User: What is the target, and where does the binder sit on it?

Target sequence: MGWREAILTILREAGEPMAYKDIAAQIVSRGLVDAPDINPEIATHAAITGLKVDGVVAAAPRGQYQLAE

Starting binder sequence: SEELRRYIGEVAAEAKREALQHGVPEAQARLFAFGVHEVLSGDDEGEIEDLKETTLNNVRAKGPPEVYEAVRALIDEALRVKRAQ

In silico complex, binder last:
Amino acid sequence: MGWREAILTILREAGEPMAYKDIAAQIVSRGLVDAPDINPEIATHAAITGLKVDGVVAAAPRGQYQLAE
Amino acid sequence: SEELRRYIGEVAAEAKREALQHGVPEAQARLFAFGVHEVLSGDDEGEIEDLKETTLNNVRAKGPPEVYEAVRALIDEALRVKRAQ
């Protein structure tokens, strides 16, 4: 699946805020995104930024992210 | 702001140019610039430091030392400028 879909899947399953590095670690360990040339932490952060702009993800304390609503 | 977003894009583009000037392949130079862009787009200071470390580790691993030093200098100056806003 893509980075955005993977992030949303992980956040829905967690039901609580997560740091971008922990989200990226789950994407890698579960093999959710097939993108061997891109750094997963950077890609995760970039996709989260887009999800924030779209109002789908919201920032949380200590640099964490959660589903909006 | 639009001005800050434009500046961030210019810094990322400069990081790409530095990498290309030192023989880093185009695809890898784009990934270096992508990392720089994300460092400078961070809003949380802890997140910015984490992204900076990750980006610079990747640059050190995938490019020559001259590119590492140039990219680090670009990030540090850009963060100084951003924080003065």

Advisor: The target is an HTH HARE-type domain-containing protein from Corynebacterium, possibly a single domain of it. The site centers on a target helix bearing Ile42, His45, Ala46 and Lys52. Around it lie a loop with Asp37 and Ile38, another helix with Tyr20 and Lys21, and a strand with Tyr65. The 85-residue minibinder meets this surface with its second and third helices and the loop between them. All structures and binding effects here are model predictions, so experiments might show something different.

User: What does changing the binder's asparagine 58 to threonine do?

Advisor: Predicted binding is essentially unchanged, so the starting design remains the parent, the best so far on which each mutation is made. Asn58, on helix 3, only grazes target Asn39, and threonine finds no steady partner. Elsewhere, hydrogen bonds form from binder Glu38 to target Thr49 and binder Asp43 to target Tyr65, while binder Thr54 loses its bond to target Glu41.

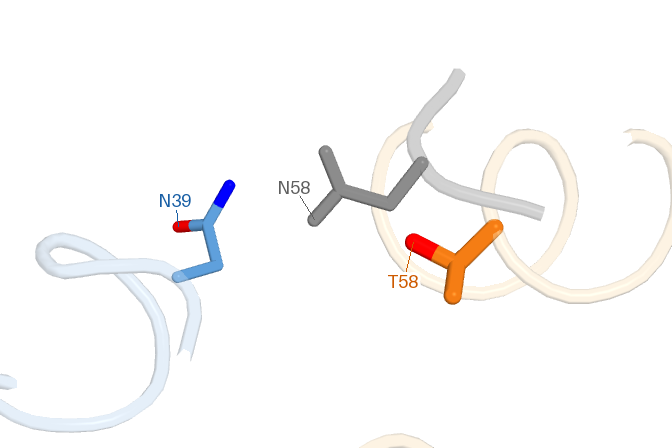
Asparagine 58 to threonine near target Asn39, with the old side chain gray, the new one orange and the target's residues blue. Only one of the repeated predictions is pictured each time, with dashes for its possible hydrogen bonds; the discussion ignores those that don't recur across predictions.

User: What about phenylalanine 34 to glutamate with glutamate 38 to lysine?

Advisor: The calculation strongly disfavors this design. In the parent's helix 2, Phe34 lies against target Ile38, Ile42, Ala43 and Ala46, while Glu38 touches target Ile42 and Ala46 and hydrogen-bonds to His45. A charge probably suits that nonpolar patch poorly in place of the ring, though the pair cannot separate the two effects.

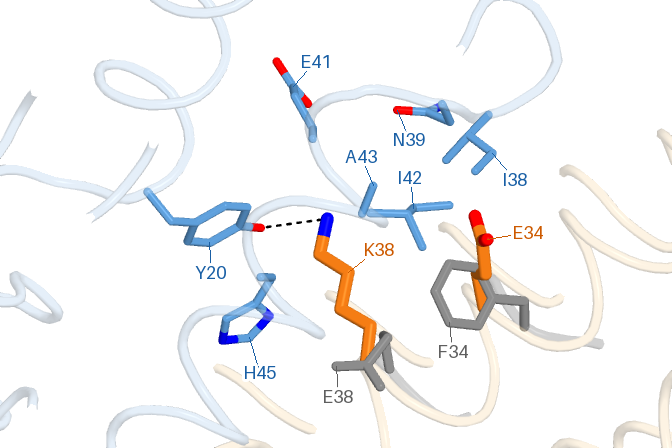
Phenylalanine 34 to glutamate and glutamate 38 to lysine, with target Ile38, Ile42 and His45.

User: And glutamate 38 to lysine alone?

Advisor: It is predicted to bind far more weakly, even with Phe34 intact. Lysine cannot accept a hydrogen bond from target His45, and it brings a long, positively charged chain. Either could matter, but the variant has no reliable placement to inspect.

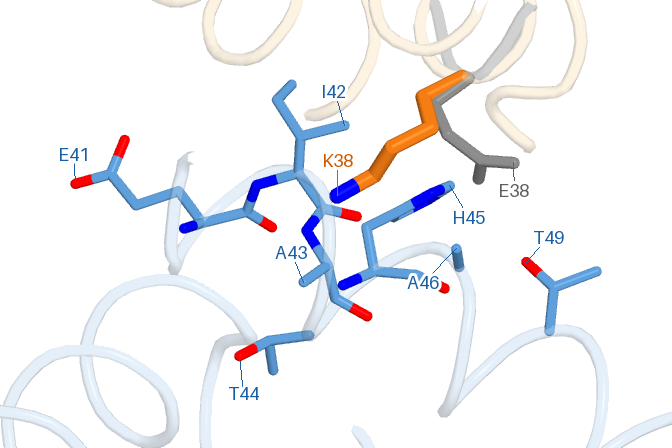
Glutamate 38 to lysine, overlaid on the parent's pose beside target Ile42, His45 and Ala46.

User: How does glutamate 38 to glutamine fare with leucine 51 to phenylalanine?

Advisor: Weaker binding is predicted. Glutamine keeps glutamate's shape but drops its charge. Leu51, on helix 3, rests against target Tyr20 and His45, where a rigid ring may fit less well. The new contacts are uncertain, and either mutation could be responsible.

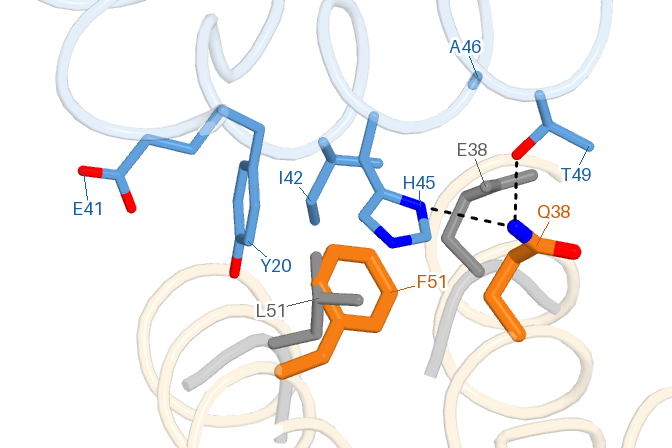
Glutamate 38 to glutamine and leucine 51 to phenylalanine, with target Tyr20, Ile42 and His45.

User: What happens with aspartate 44 to leucine?

Advisor: The calculation disfavors it. Asp44 sits in the binder's connecting loop, against target Gly63, and leucine's position is unresolved. Aspartate often supports turns and tolerates exposure to water, so a hydrophobic replacement may suit the loop less well.

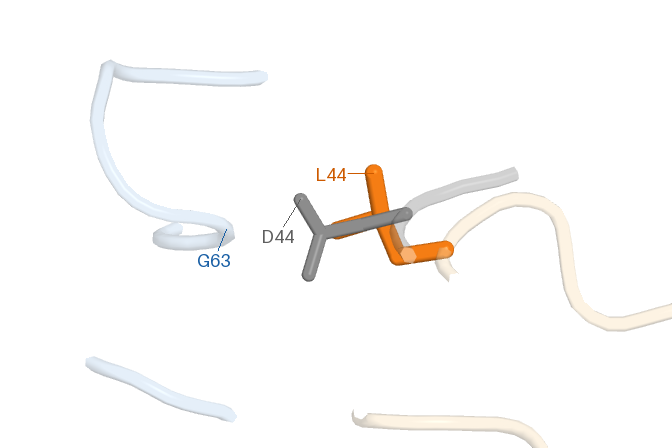
Aspartate 44 to leucine beside target Gly63.

User: And leucine 31 to methionine with glutamate 47 to lysine?

Advisor: This design is predicted to bind more weakly. Leu31, on helix 2, touches target Ile38. Glu47, on helix 3, lies against target Tyr20 and hydrogen-bonds to His45 and Tyr65. Losing that acceptor is a plausible cause, but there is no dependable pose, and methionine may contribute.

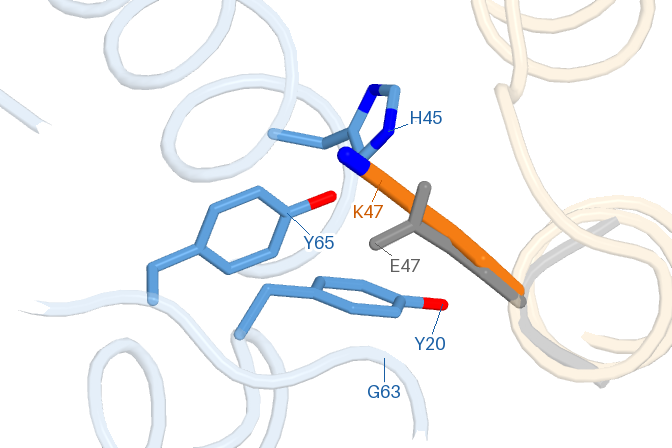
Glutamate 47 to lysine, overlaid on the parent's pose near target Tyr20, His45 and Tyr65.

User: What does aspartate 50 to serine do?

Advisor: It is disfavored by the calculation. Asp50, on helix 3, sits against target Lys21. Serine is shorter and neutral, so it presumably gives up an attraction to that positive charge, although its own contacts are unclear.

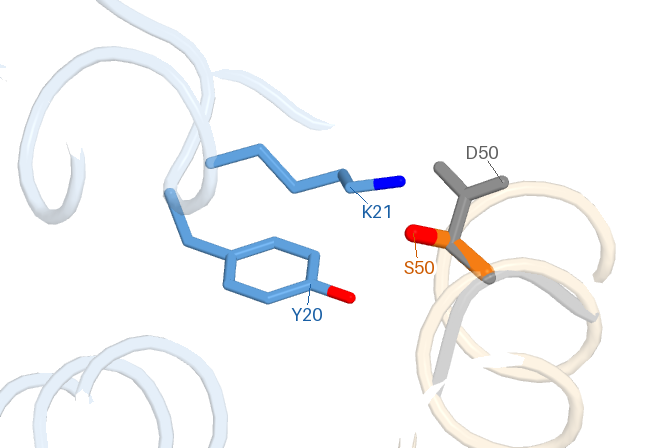
Aspartate 50 to serine, superimposed on the parent's pose with target Tyr20 and Lys21.

User: How about glutamate 38 to alanine?

Advisor: Binding is expected to be weaker. No trustworthy arrangement emerges, but a methyl group cannot keep the hydrogen bond to target His45, and it probably covers less of target Ile42 and Ala46.

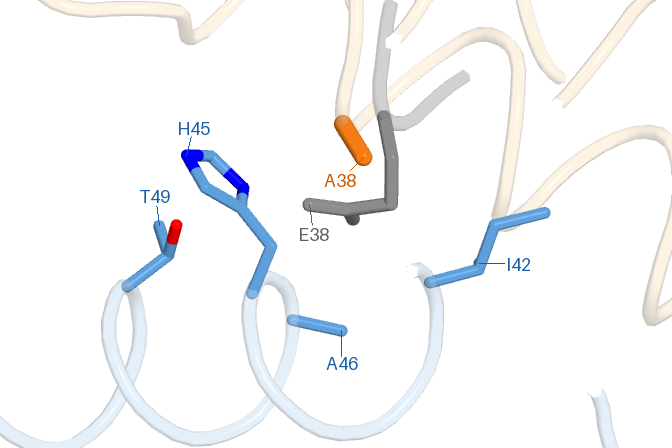
Glutamate 38 to alanine, with target Ile42, His45 and Ala46.

User: What about glycine 42 to lysine?

Advisor: The calculation disfavors this mutation. The binder's Gly42 lies in the loop, just brushing target His45. A long, charged side chain might crowd that spot or disturb the loop, though the modelled complex is too uncertain to tell.

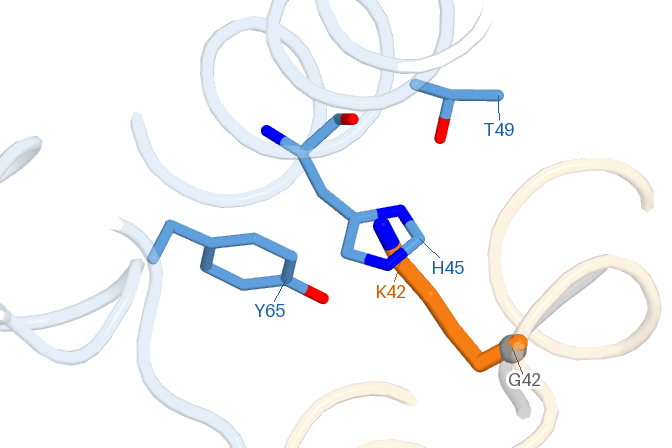
Glycine 42 to lysine, overlaid on the parent's pose near target His45, Thr49 and Tyr65.

User: And glutamate 38 to tyrosine?

Advisor: Much weaker binding is predicted, so the starting design is still the parent. Glu38 lies directly against the target helix at Ile42, His45 and Ala46. A bulky ring may not fit there, which would be consistent with the lack of a settled binding mode.

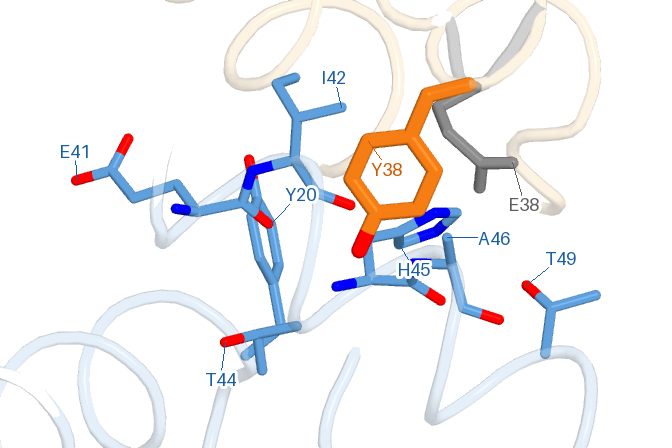
Glutamate 38 to tyrosine, superimposed on the parent's pose with target Ile42, His45 and Ala46.

User: What comes of leucine 31 to arginine with glutamate 47 to aspartate?

Advisor: This design is predicted to bind far more tightly, and it becomes the parent. Where Leu31 touches target Ile38, Arg31 instead hydrogen-bonds to the backbone of target Asp37. The shorter Asp47 still rests against target Tyr20 and His45 and bonds to Tyr65, though it lacks glutamate's bond to His45. Binder Leu51 also gains contact with target Ile42. Arginine may anchor one edge while aspartate lets helix 3 settle closer, but neither can be credited alone.

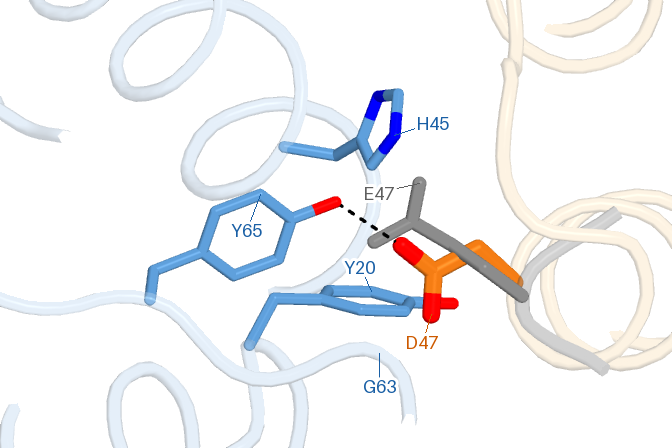
Glutamate 47 to aspartate, with target Tyr20, His45 and Tyr65.

User: On that parent, what about aspartate 50 to glutamate with leucine 51 to asparagine?

Advisor: The pair is heavily disfavored by the calculation. In this parent, Asp50 meets target Lys21, and Leu51 nestles among target Tyr20, Ile42 and His45. Polar asparagine probably replaces that hydrophobic contact poorly, and the longer acid may also be misplaced. Neither new side chain can be located reliably.

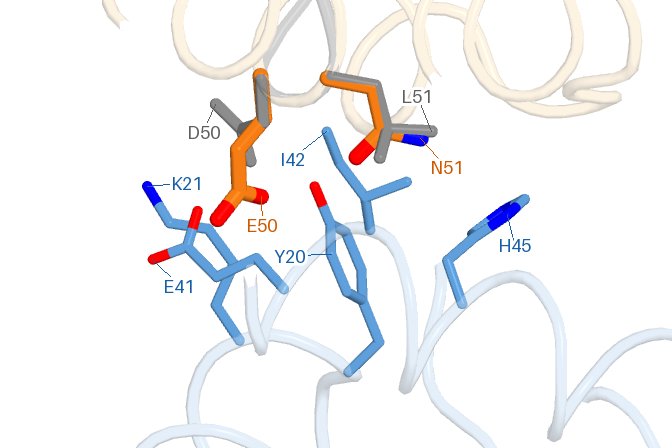
Aspartate 50 to glutamate and leucine 51 to asparagine, overlaid on the parent's pose near target Tyr20, Lys21 and His45.

User: How does phenylalanine 34 to valine fare?

Advisor: It is predicted to bind much more weakly. The binder's ring spans target Ile38, Ile42 and Ala46. Valine's contacts are unresolved, but it is likely too short to cover that patch, which suggests that size matters here along with hydrophobicity.

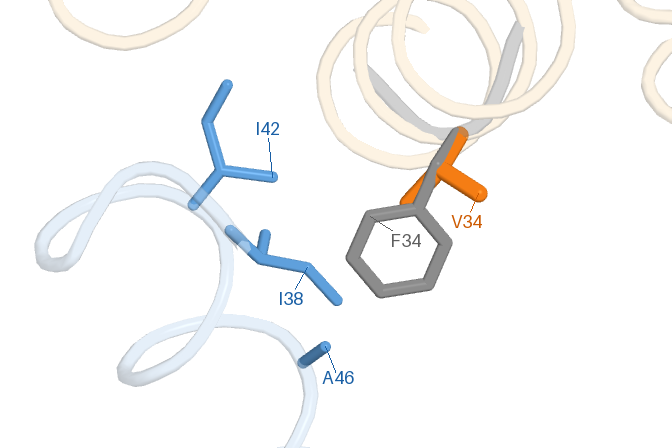
Phenylalanine 34 to valine, superimposed on the parent's pose with target Ile38, Ile42 and Ala46.

User: And glutamate 38 to threonine?

Advisor: The calculation strongly favors it, and it is carried forward. Thr38 keeps the contacts with target Ile42 and Ala46, and lies against His45 without glutamate's hydrogen bond. Binder Asp47 now bonds to that histidine, and binder Asp50 forms a salt bridge with target Lys21. A compact, branched side chain seems to suit this space, where lysine and tyrosine may be too large and alanine too small, although those designs come from a different parent.

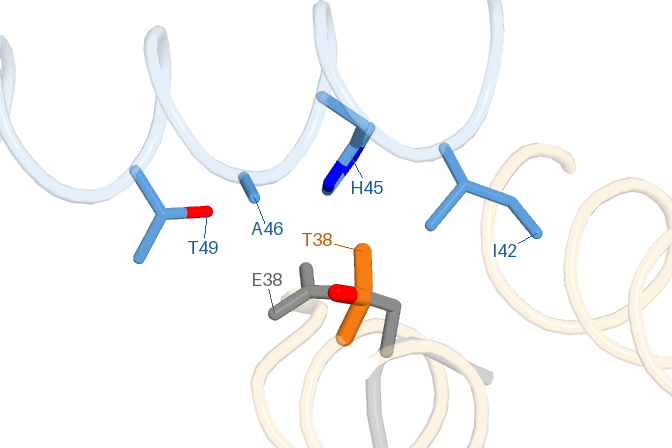
Glutamate 38 to threonine, with target Ile42, His45 and Ala46.

User: What does glycine 42 to alanine do?

Advisor: Tighter binding is predicted, making this design the parent. Like glycine, Ala42 only skims target His45, so the contacts do not explain the gain. A methyl group might steady the loop without the bulk or charge of lysine.

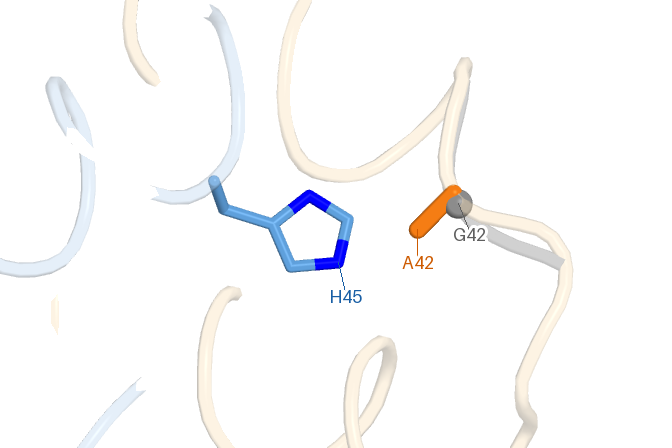
Glycine 42 to alanine beside target His45.

User: What about phenylalanine 34 to alanine with aspartate 50 to tryptophan?

Advisor: This design is expected to bind far more weakly. It removes both the ring covering target Ile38, Ile42 and Ala46 and the charge paired with target Lys21. Either loss could be costly, and no credible pose distinguishes them.

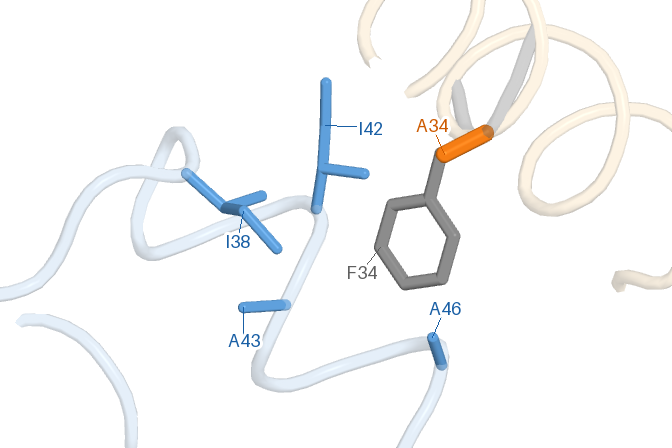
Phenylalanine 34 to alanine, overlaid on the parent's pose near target Ile38, Ile42 and Ala46.

User: And aspartate 47 to glutamate with leucine 51 to phenylalanine?

Advisor: The calculation disfavors them by a wide margin. The parent's Asp47 and Leu51 both lean on target Tyr20 and His45, with Asp47 hydrogen-bonding to His45 and Tyr65. Enlarging both may overcrowd this region, though the new geometry is uncertain. Phe51 appears in two disfavored designs, but never alone.

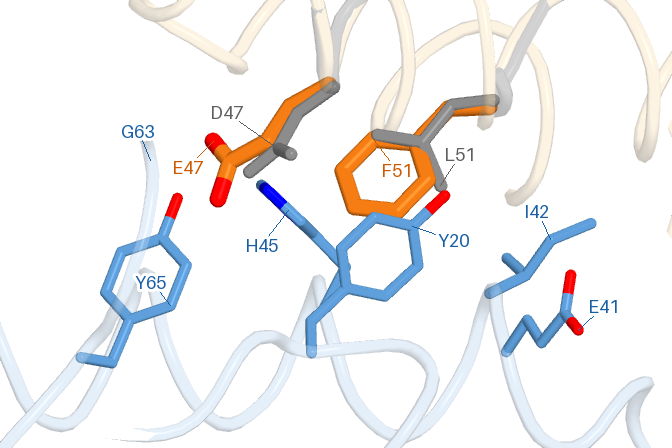
Aspartate 47 to glutamate and leucine 51 to phenylalanine, superimposed on the parent's pose with target Tyr20, His45 and Tyr65.

User: How does aspartate 44 to isoleucine fare?

Advisor: It is predicted to bind more weakly, so the parent stands. Asp44 makes only glancing contact with target Gly63 and Tyr65 here. Ile44 sits more fully against both, but the salt bridge between binder Asp50 and target Lys21 disappears. As with leucine, a hydrophobic residue may alter the loop at a cost that outweighs any added contact.

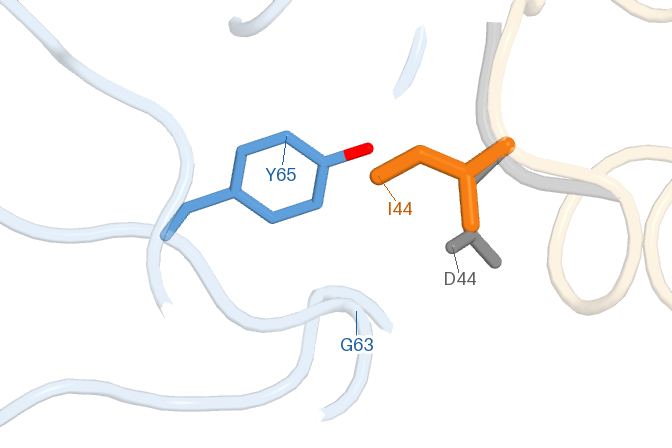
Aspartate 44 to isoleucine, with target Gly63 and Tyr65.

User: Which design is best overall?

Advisor: It combines leucine 31 to arginine, glutamate 38 to threonine, glycine 42 to alanine and glutamate 47 to aspartate. It is predicted to bind far more tightly than the start, with a confidently modelled interface.

Its sequence is: SEELRRYIGEVAAEAKREALQHGVPEAQARRFAFGVHTVLSADDEGDIEDLKETTLNNVRAKGPPEVYEAVRALIDEALRVKRAQ

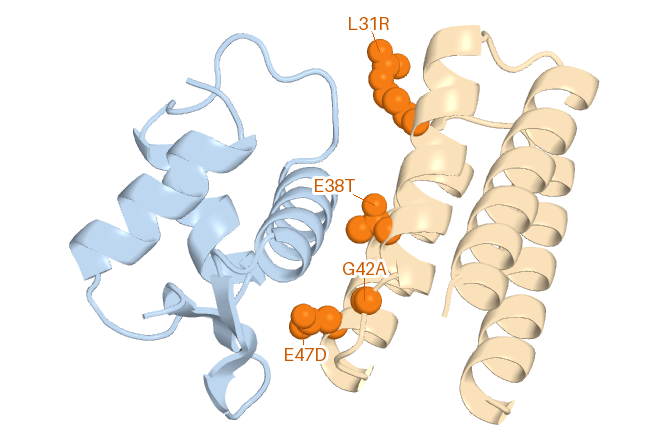
The whole final complex, with the target pale blue, the binder pale orange and side chains that differ from the start as orange spheres.

User: What does this target want from a binder?

Advisor: The predictions favor a closely fitted, largely nonpolar center. The binder's large Phe34 ring covers target Ile38, Ile42 and Ala46, and its compact Thr38 fits against target Ile42, His45 and Ala46. Binder Leu51 meets target Tyr20 and His45, while binder Thr54 touches target Ile42.

Around that center, they favor matched polar partners: binder Asp47 for target His45 and Tyr65, binder Asp50 for target Lys21, and binder Arg31 for the backbone of target Asp37. Arg31 and Asp47 earn their support as a pair. Binder Asp43 forms a salt bridge with target Lys52, though no mutation tests it. In the binder's loop, alanine is preferred at 42 and aspartate at 44.

The calculations argue against shrinking binder Phe34, removing the charge at 50, or placing lysine, tyrosine or alanine at 38, lysine at 42, or leucine or isoleucine at 44. Lysine at 47 and asparagine or phenylalanine at 51 also look unfavorable, on the evidence of paired mutations only.